The binder covered a mostly helical surface of a DUF222 domain-containing protein from Arthrobacter. A strip of leucine, valine and alanine side chains lay beside a patch of charged and polar residues, with loops bordering the site. Nothing was measured in a laboratory: every structure and every outcome came from computational prediction.

Target sequence: MLRRKMPAVSVDNKALAAYLNSHLAGAAAGRRMFHAAKRTWVGTEAAAVLDEIERQVHGERQELKQLMHDLGYRRSLVMALVARAGALAGRVNPVNLLRRGRSTGGQLELELLQSALRGKEALWRTLLELQQALPQLNRRRLAELLERTRRQQDAVAGIMRRTALQRFAK

Starting binder, 83 residues: NPEVEFVSRVGVALARAAAEVYKRVKASGGKNPADVFLLWVLVELIKIAHDILVENARDEAKYAEQEAKGMPPWIKGSKGARD

Co-folded model of the target and the binder:
Amino acid sequence: MLRRKMPAVSVDNKALAAYLNSHLAGAAAGRRMFHAAKRTWVGTEAAAVLDEIERQVHGERQELKQLMHDLGYRRSLVMALVARAGALAGRVNPVNLLRRGRSTGGQLELELLQSALRGKEALWRTLLELQQALPQLNRRRLAELLERTRRQQDAVAGIMRRTALQRFAK
Amino acid sequence: NPEVEFVSRVGVALARAAAEVYKRVKASGGKNPADVFLLWVLVELIKIAHDILVENARDEAKYAEQEAKGMPPWIKGSKGARD
């Protein structure tokens, strides 16, 4: 059971719908966070990188919405509201940025984006495992989404590396 | 759809609160930064609620059109994943 093929096991639709709704809400919040981050970095090459990730995340969320519809799952608008409101609260806490200095706040912002992308990676990996029980899932497309999410993480890490001296060196 | 109704009620409540805060901002000539910030937050939350409702309506119309045309599910629509 630990690593098994489950071709004869039906999917718990209630559990999967809840899981997908959590990620769908998180993706909407994540997109807004990337939008805010590119404004922080306006005028630098980081802004172009973050803008592209925002665009990709938006399109990936549209694919997830379509997938949920095709599986017959209802999307939660309440979870979307809560997640987006929560992302707003994290974005508009300027006292923390001022108290820690601009360089510290910028690092924490990028780290938060990285955590969001790591969660999205887990989504694609989970759907790939479920492909055995849901053969209508497109394995090739899920693998492409997983690889793109890894590249998004690498791109954010690249911004962290290129800006570390600017943020913390005197 | 009870979630549509709920989000709509939240938007109305936020608009009502924003109107009250706006009166305070106007009376102070914008000199109370806490009220200016609160107004900004309320406006942003109204935008979020609005965007969710618009997105939902747009998506439901798209899905209804797919059903009316007999178009295949996401599996077929994701042919770009082929290779």

On the binder's first helix, Glu3 hydrogen-bonded to the backbone of target Leu77 and Val78, while Phe6 and Val7 packed against that pair. The second helix laid Trp40, Leu45, Ile48 and Ile52 along the target's nonpolar strip, and its Glu44, Glu55 and Asp59 formed salt bridges. In the loop beyond, binder Trp74 rested against target Gln66, Leu67, Asp70, Asn138 and Arg141. Each round made two mutations in the parent sequence, meaning the best design so far, and was judged against it.

Round 1 combined E3S with D59V, and predicted affinity was far lower. No reliable pose emerged, leaving only the old contacts to interpret. Serine was probably too short to reach the target backbone as Glu3 had, and valine could not keep Asp59's salt bridges to target Lys65 and Arg75. Either loss could have been responsible.

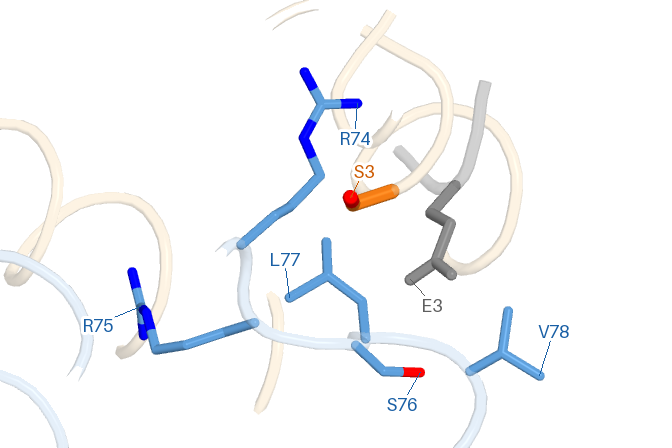
E3S, with the variant laid onto the parent's pose, shows the old side chain in gray, the new in orange, and target Arg74, Arg75, Ser76, Leu77 and Val78 in blue. The close-ups each come from a single predicted structure, whose polar contacts are dashed; the discussion ignores those that don't recur across predictions.

Round 2 tried G11L and N56H, and the variant ranked about the same. Binder position 11 had no lasting contact with the target as glycine or leucine, and His56 lay against target Leu77 as asparagine had. New contacts elsewhere, including a salt bridge from binder Glu60 to target Arg75, brought no clear benefit, and the parent sequence was kept.

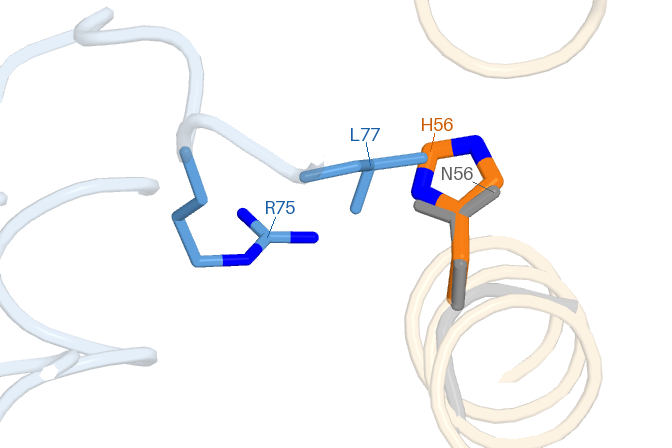
N56H is shown with target Arg75 and Leu77.

In round 3, E3D and V41W gave a much poorer predicted binder. It could not be placed with confidence. Aspartate kept Glu3's charge but was one methylene shorter, perhaps too short for the backbone hydrogen bonds. Alternatively, tryptophan may have crowded a position where Val41 had only grazed target Leu88.

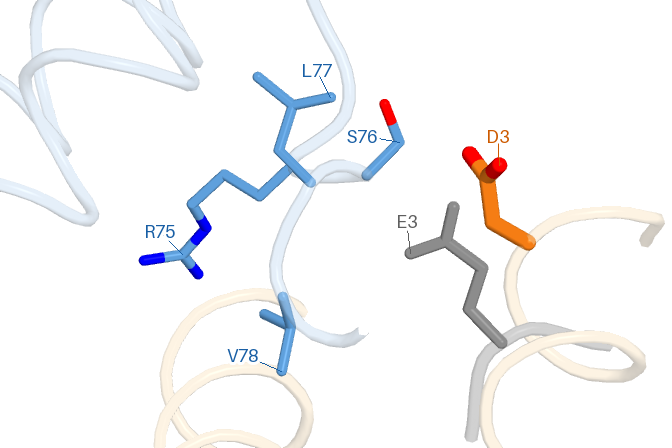
E3D is shown beside target Arg75, Ser76, Leu77 and Val78.

The mutations of round 4, E3M and E44M, were predicted to destabilize the complex greatly. The pose was again uncertain. Methionine offered length without a carboxylate, so it presumably replaced neither Glu3's hydrogen bonds nor Glu44's salt bridge to target Arg32. The pairing left their separate costs unknown.

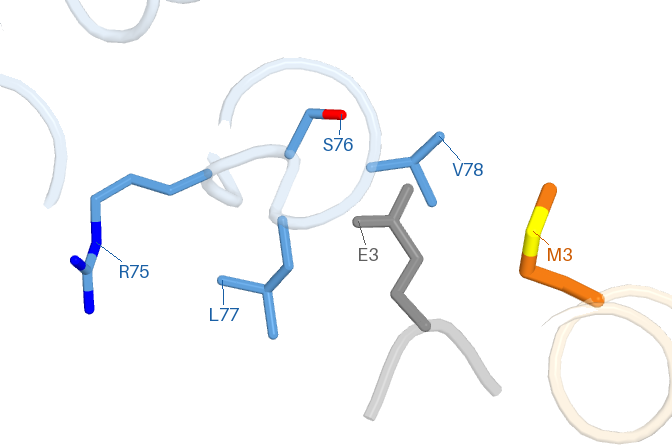
E3M, with the variant laid onto the parent's pose, is shown with target Arg75, Ser76, Leu77 and Val78.

Round 5 introduced I52W and N56I, and the design ranked far worse. No dependable arrangement of the two proteins was found. Binder Ile52 had nestled among target Leu77, Ala80, Leu81 and Arg84, a space that may have been too small for an indole ring. One helical turn away, isoleucine may also have fitted against target Leu77 less well than Asn56.

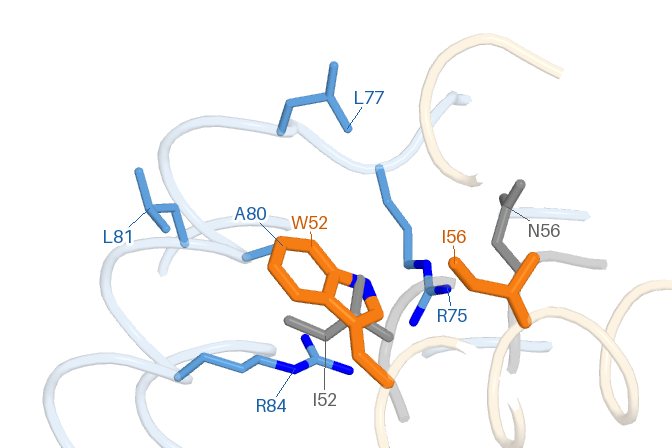
I52W and N56I are shown with target Arg75, Leu77, Ala80, Leu81 and Arg84.

In round 6, N56K with Q66V was expected to hurt binding severely. The variant's placement was too uncertain to assign contacts. Lysine at position 56 may have been repelled by nearby target Arg75, while valine could not make the side-chain hydrogen bond between the binder's Gln66 and the target's own Gln66. The starting design remained the parent sequence.

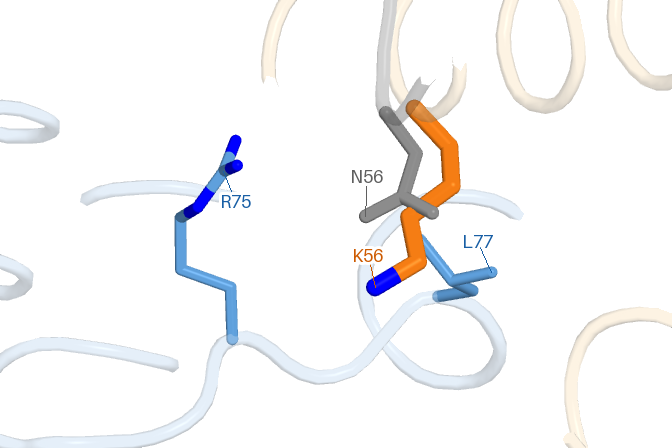
N56K is shown near target Arg75 and Leu77.

Round 7 paired E67D with P72R, and predicted affinity was higher. Binder Glu67 had scarcely met target His69, whereas the shorter Asp67 hydrogen-bonded to it. In the binder's loop, Pro72 had lacked a steady partner, but Arg72 packed against the oppositely charged target Asp70. Binder Trp74 also gained a backbone-to-backbone hydrogen bond with target Asn138 and contact with target Leu145, and binder Ile75 reached Asp70. The loop seemed better seated, although neither mutation could be credited alone. Both were carried forward.

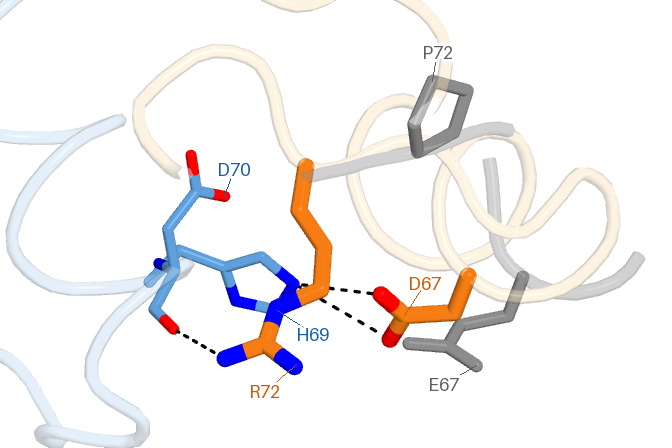
P72R and E67D are shown with target His69 and Asp70.

Round 8 made I48K and R72S, producing a poorer predicted binder. Lys48 still packed against target Arg84, as isoleucine had, but brought a positive charge close to target Arg91. Ser72 only brushed target Asp70, where arginine had rested against it. Repulsion, looser loop packing or both could have explained the result, and neither mutation was kept.

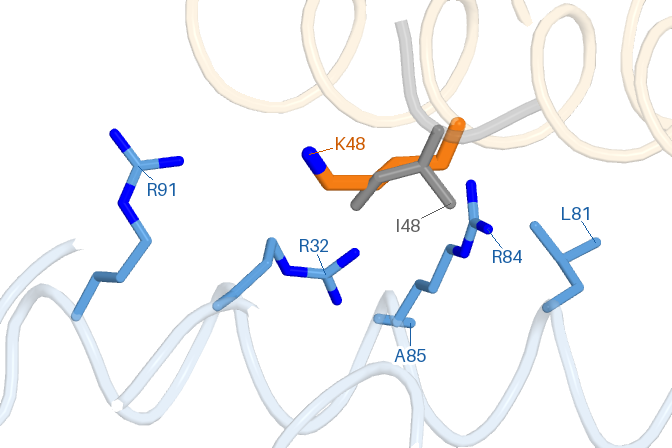
I48K is shown among target Arg32, Leu81, Arg84, Ala85 and Arg91.

With E3F and L45Q in round 9, the design ranked much worse. Phe3 touched target Leu77 but lacked glutamate's hydrogen bonds to the backbone and its packing with target Ser76 and Val78. Gln45 kept leucine's contact with target Ala85 and lost the one with Leu88. A likely reading was that a nonpolar ring sat where a hydrogen-bond acceptor suited the target, and a polar amide sat on the nonpolar strip. The parent sequence stood.

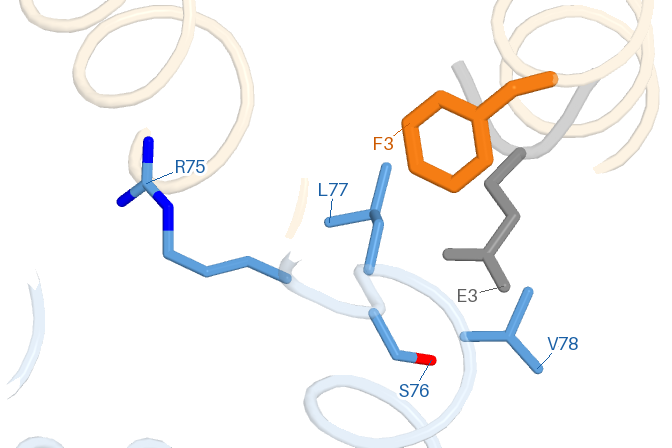
E3F is shown alongside target Arg75, Ser76, Leu77 and Val78.

Round 10 brought W40F and I46T, which together were predicted to stabilize the complex. The local contacts did not explain this: Trp40 had packed against target Leu88, Phe40 merely skimmed target Val92, and position 46 had no consistent target contact before or after. Elsewhere, binder Glu3 gained a hydrogen bond to target Ser76 but lost packing with Leu77, and binder Tyr63 bonded to the backbone of target Gln66. Binder Glu60 replaced Asp59 in the salt bridge to target Arg75. The helices may have settled a little differently. Both mutations entered the parent sequence.

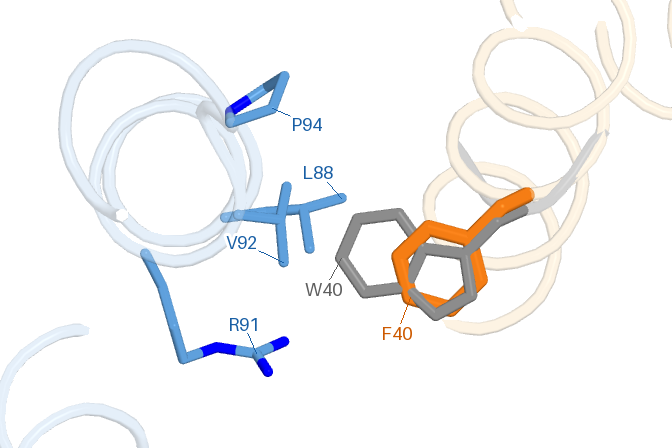
W40F is shown with target Leu88, Arg91, Val92 and Pro94.

In round 11, F37V and N56H left predicted affinity essentially unchanged. Val37 gave up phenylalanine's contact with target Val92, while His56 again preserved the contact with target Leu77. This suggested that packing at the Val92 end of the strip mattered little. Neither mutation was adopted.

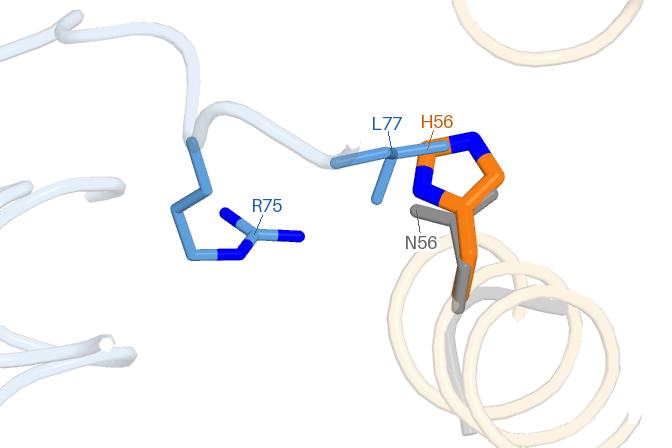
N56H is drawn beside target Arg75 and Leu77.

Round 12 tested A49V and K76R, and the variant ranked level with the parent sequence, which was retained. Val49 packed against target Leu81, which alanine had hardly reached. Arg76 kept lysine's hydrogen bonds to the backbone of target Pro135 and Gln136 and extended its packing to Leu137 and Asn138. Added contact thus did not guarantee a better prediction.

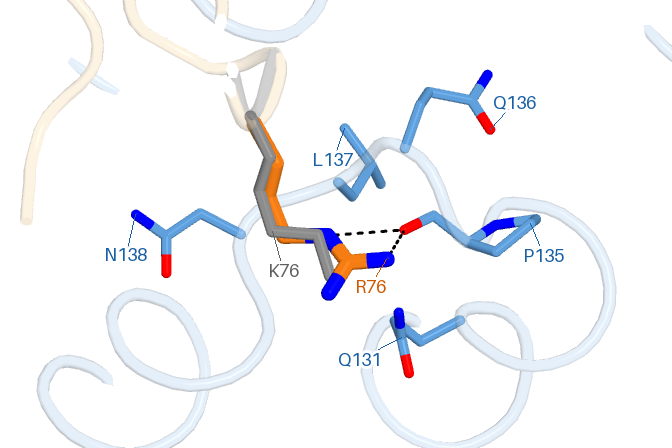
K76R is shown with target Gln131, Pro135, Gln136, Leu137 and Asn138.

After E44D and L45M in round 13, predicted affinity was lower. Asp44 kept glutamate's contact with target Leu88 and added a salt bridge to target Arg91, while Met45 touched target Ala85 and Leu88 just as leucine had. These contacts did not account for the decline, though flexible methionine may have been costlier to hold in place. The pair was discarded.

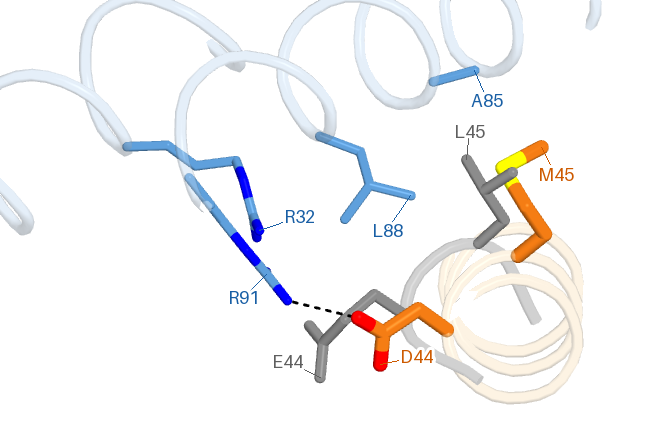
L45M and E44D are shown with target Arg32, Ala85, Leu88 and Arg91.

Round 14 combined I48D and W74S, a pair expected to hurt binding. Asp48 formed a salt bridge with target Arg32 and stayed against Arg84, but lost isoleucine's contact with Leu88. Binder Trp74 had been surrounded by target Gln66, Leu67, Asp70, Asn138, Arg141, Leu142 and Leu145, and had hydrogen-bonded to target Glu63. Ser74 held none of these contacts, and its loop neighbours lost some too, suggesting that the large ring had anchored the loop. The parent sequence was unchanged.

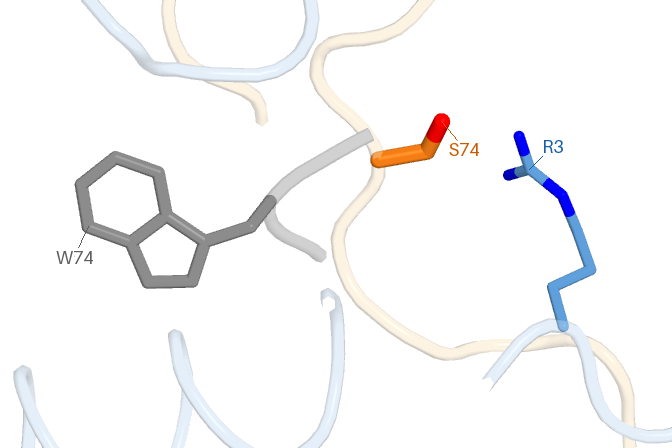
W74S, with the old binder laid onto the new pose, is shown with target Arg3.

Round 15, with V10L and K62A, made no appreciable difference to predicted binding. Leu10, like valine, only grazed target Leu81, and Ala62 dropped lysine's marginal contact with target Gln66. Both positions appeared peripheral, and the mutations were not carried forward.

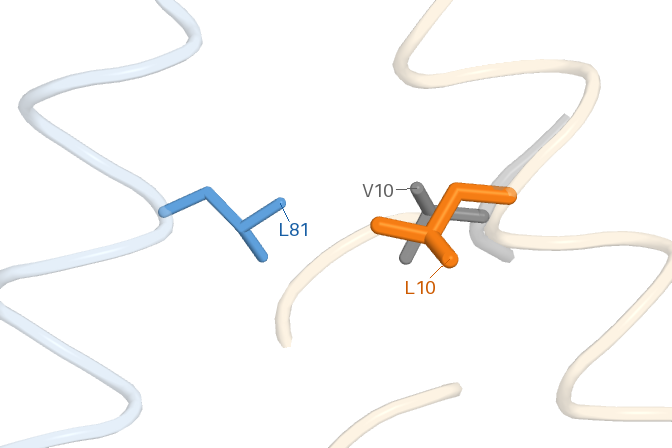
V10L is shown near target Leu81.

In round 16, Y63N and W74R yielded a poorer predicted binder. Asn63 kept contact with target His69 but lost tyrosine's packing against target Gln66 and Arg75 and its hydrogen bond to the Gln66 backbone. Arg74 found no stable contact, perhaps because a positive side chain was ill suited to a site lined by the target's leucines and Arg141. Either mutation could have contributed, and both were set aside.

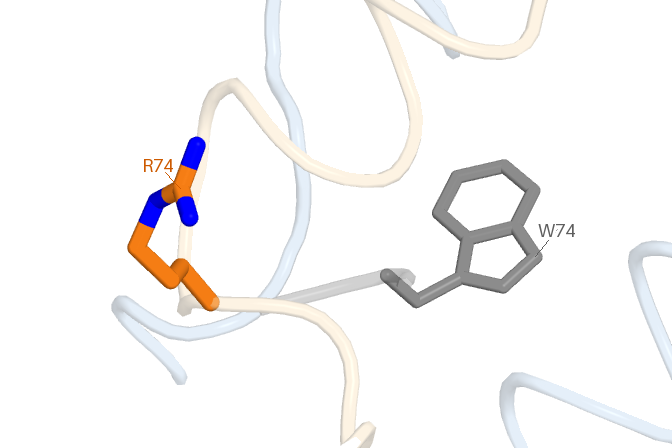
W74R is shown with the old binder laid onto the new pose and no target residue near enough to draw.

Round 17 introduced V10E and Y63V, and the variant ranked worse. Glu10 lost valine's slight contact with target Leu81. Val63, like Asn63 before it, touched only target His69, and once more binder Asp59 replaced Glu60 as the partner of target Arg75. The repeated pattern suggested that tyrosine's reach mattered, although a new charge near the nonpolar strip might also have carried a cost. Neither mutation was kept.

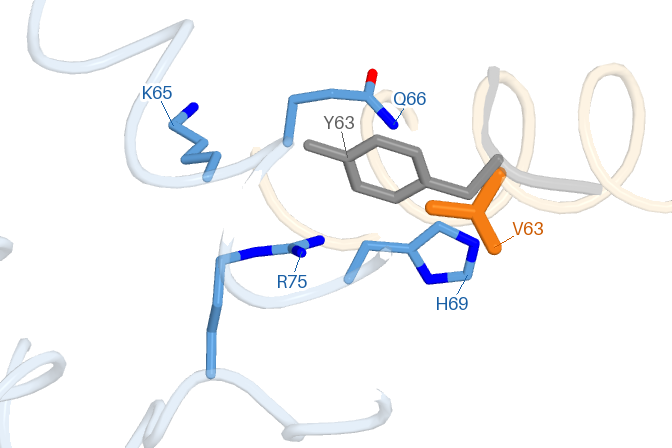
Y63V is shown with target Lys65, Gln66, His69 and Arg75.

The best design was the one from round 10. It carried W40F, I46T, E67D and P72R and was a far better predicted binder than the starting design.

Final sequence: NPEVEFVSRVGVALARAAAEVYKRVKASGGKNPADVFLLFVLVELTKIAHDILVENARDEAKYAEQDAKGMRPWIKGSKGARD

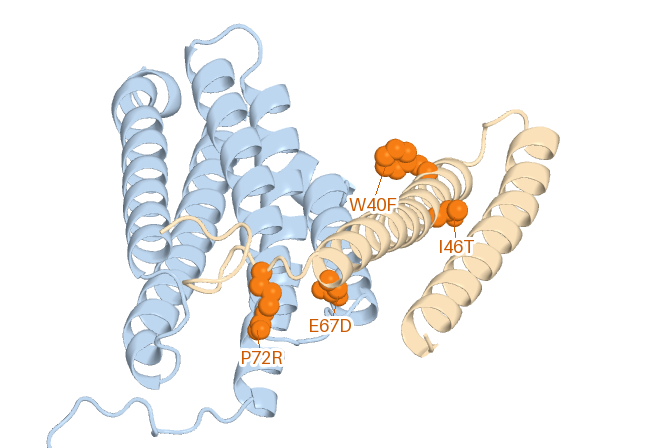
The whole final complex is shown with the target in pale blue, the binder in pale orange and the side chains that differ from the start as orange spheres.

Because every mutation came with a partner, preferences at single positions remained inferences. Along the target's strip from Leu77 to Leu88, the predictions favored medium-sized nonpolar side chains, supplied by binder Leu45, Ile48 and Ile52. At binder position 3 they favored glutamate, with the reach and carboxylate to bond to the backbone of target Leu77 and Val78. Alongside, the binder's acidic Glu55, Asp59 and Glu60 complemented target Arg61, Lys65, Arg75 and Arg84.

On the more polar patch, they favored large aromatic residues: binder Tyr63 spanning target Gln66, His69 and Arg75, and binder Trp74 lodged among target Leu67, Leu142 and Leu145. A short acid at binder position 67 together with arginine at 72 suited target His69 and Asp70. The changes to avoid were those found in poorer predicted binders: replacing Glu3, shrinking Tyr63, removing the ring of Trp74, or placing a polar residue at position 45, a charge at 48 or a bulky ring at 52.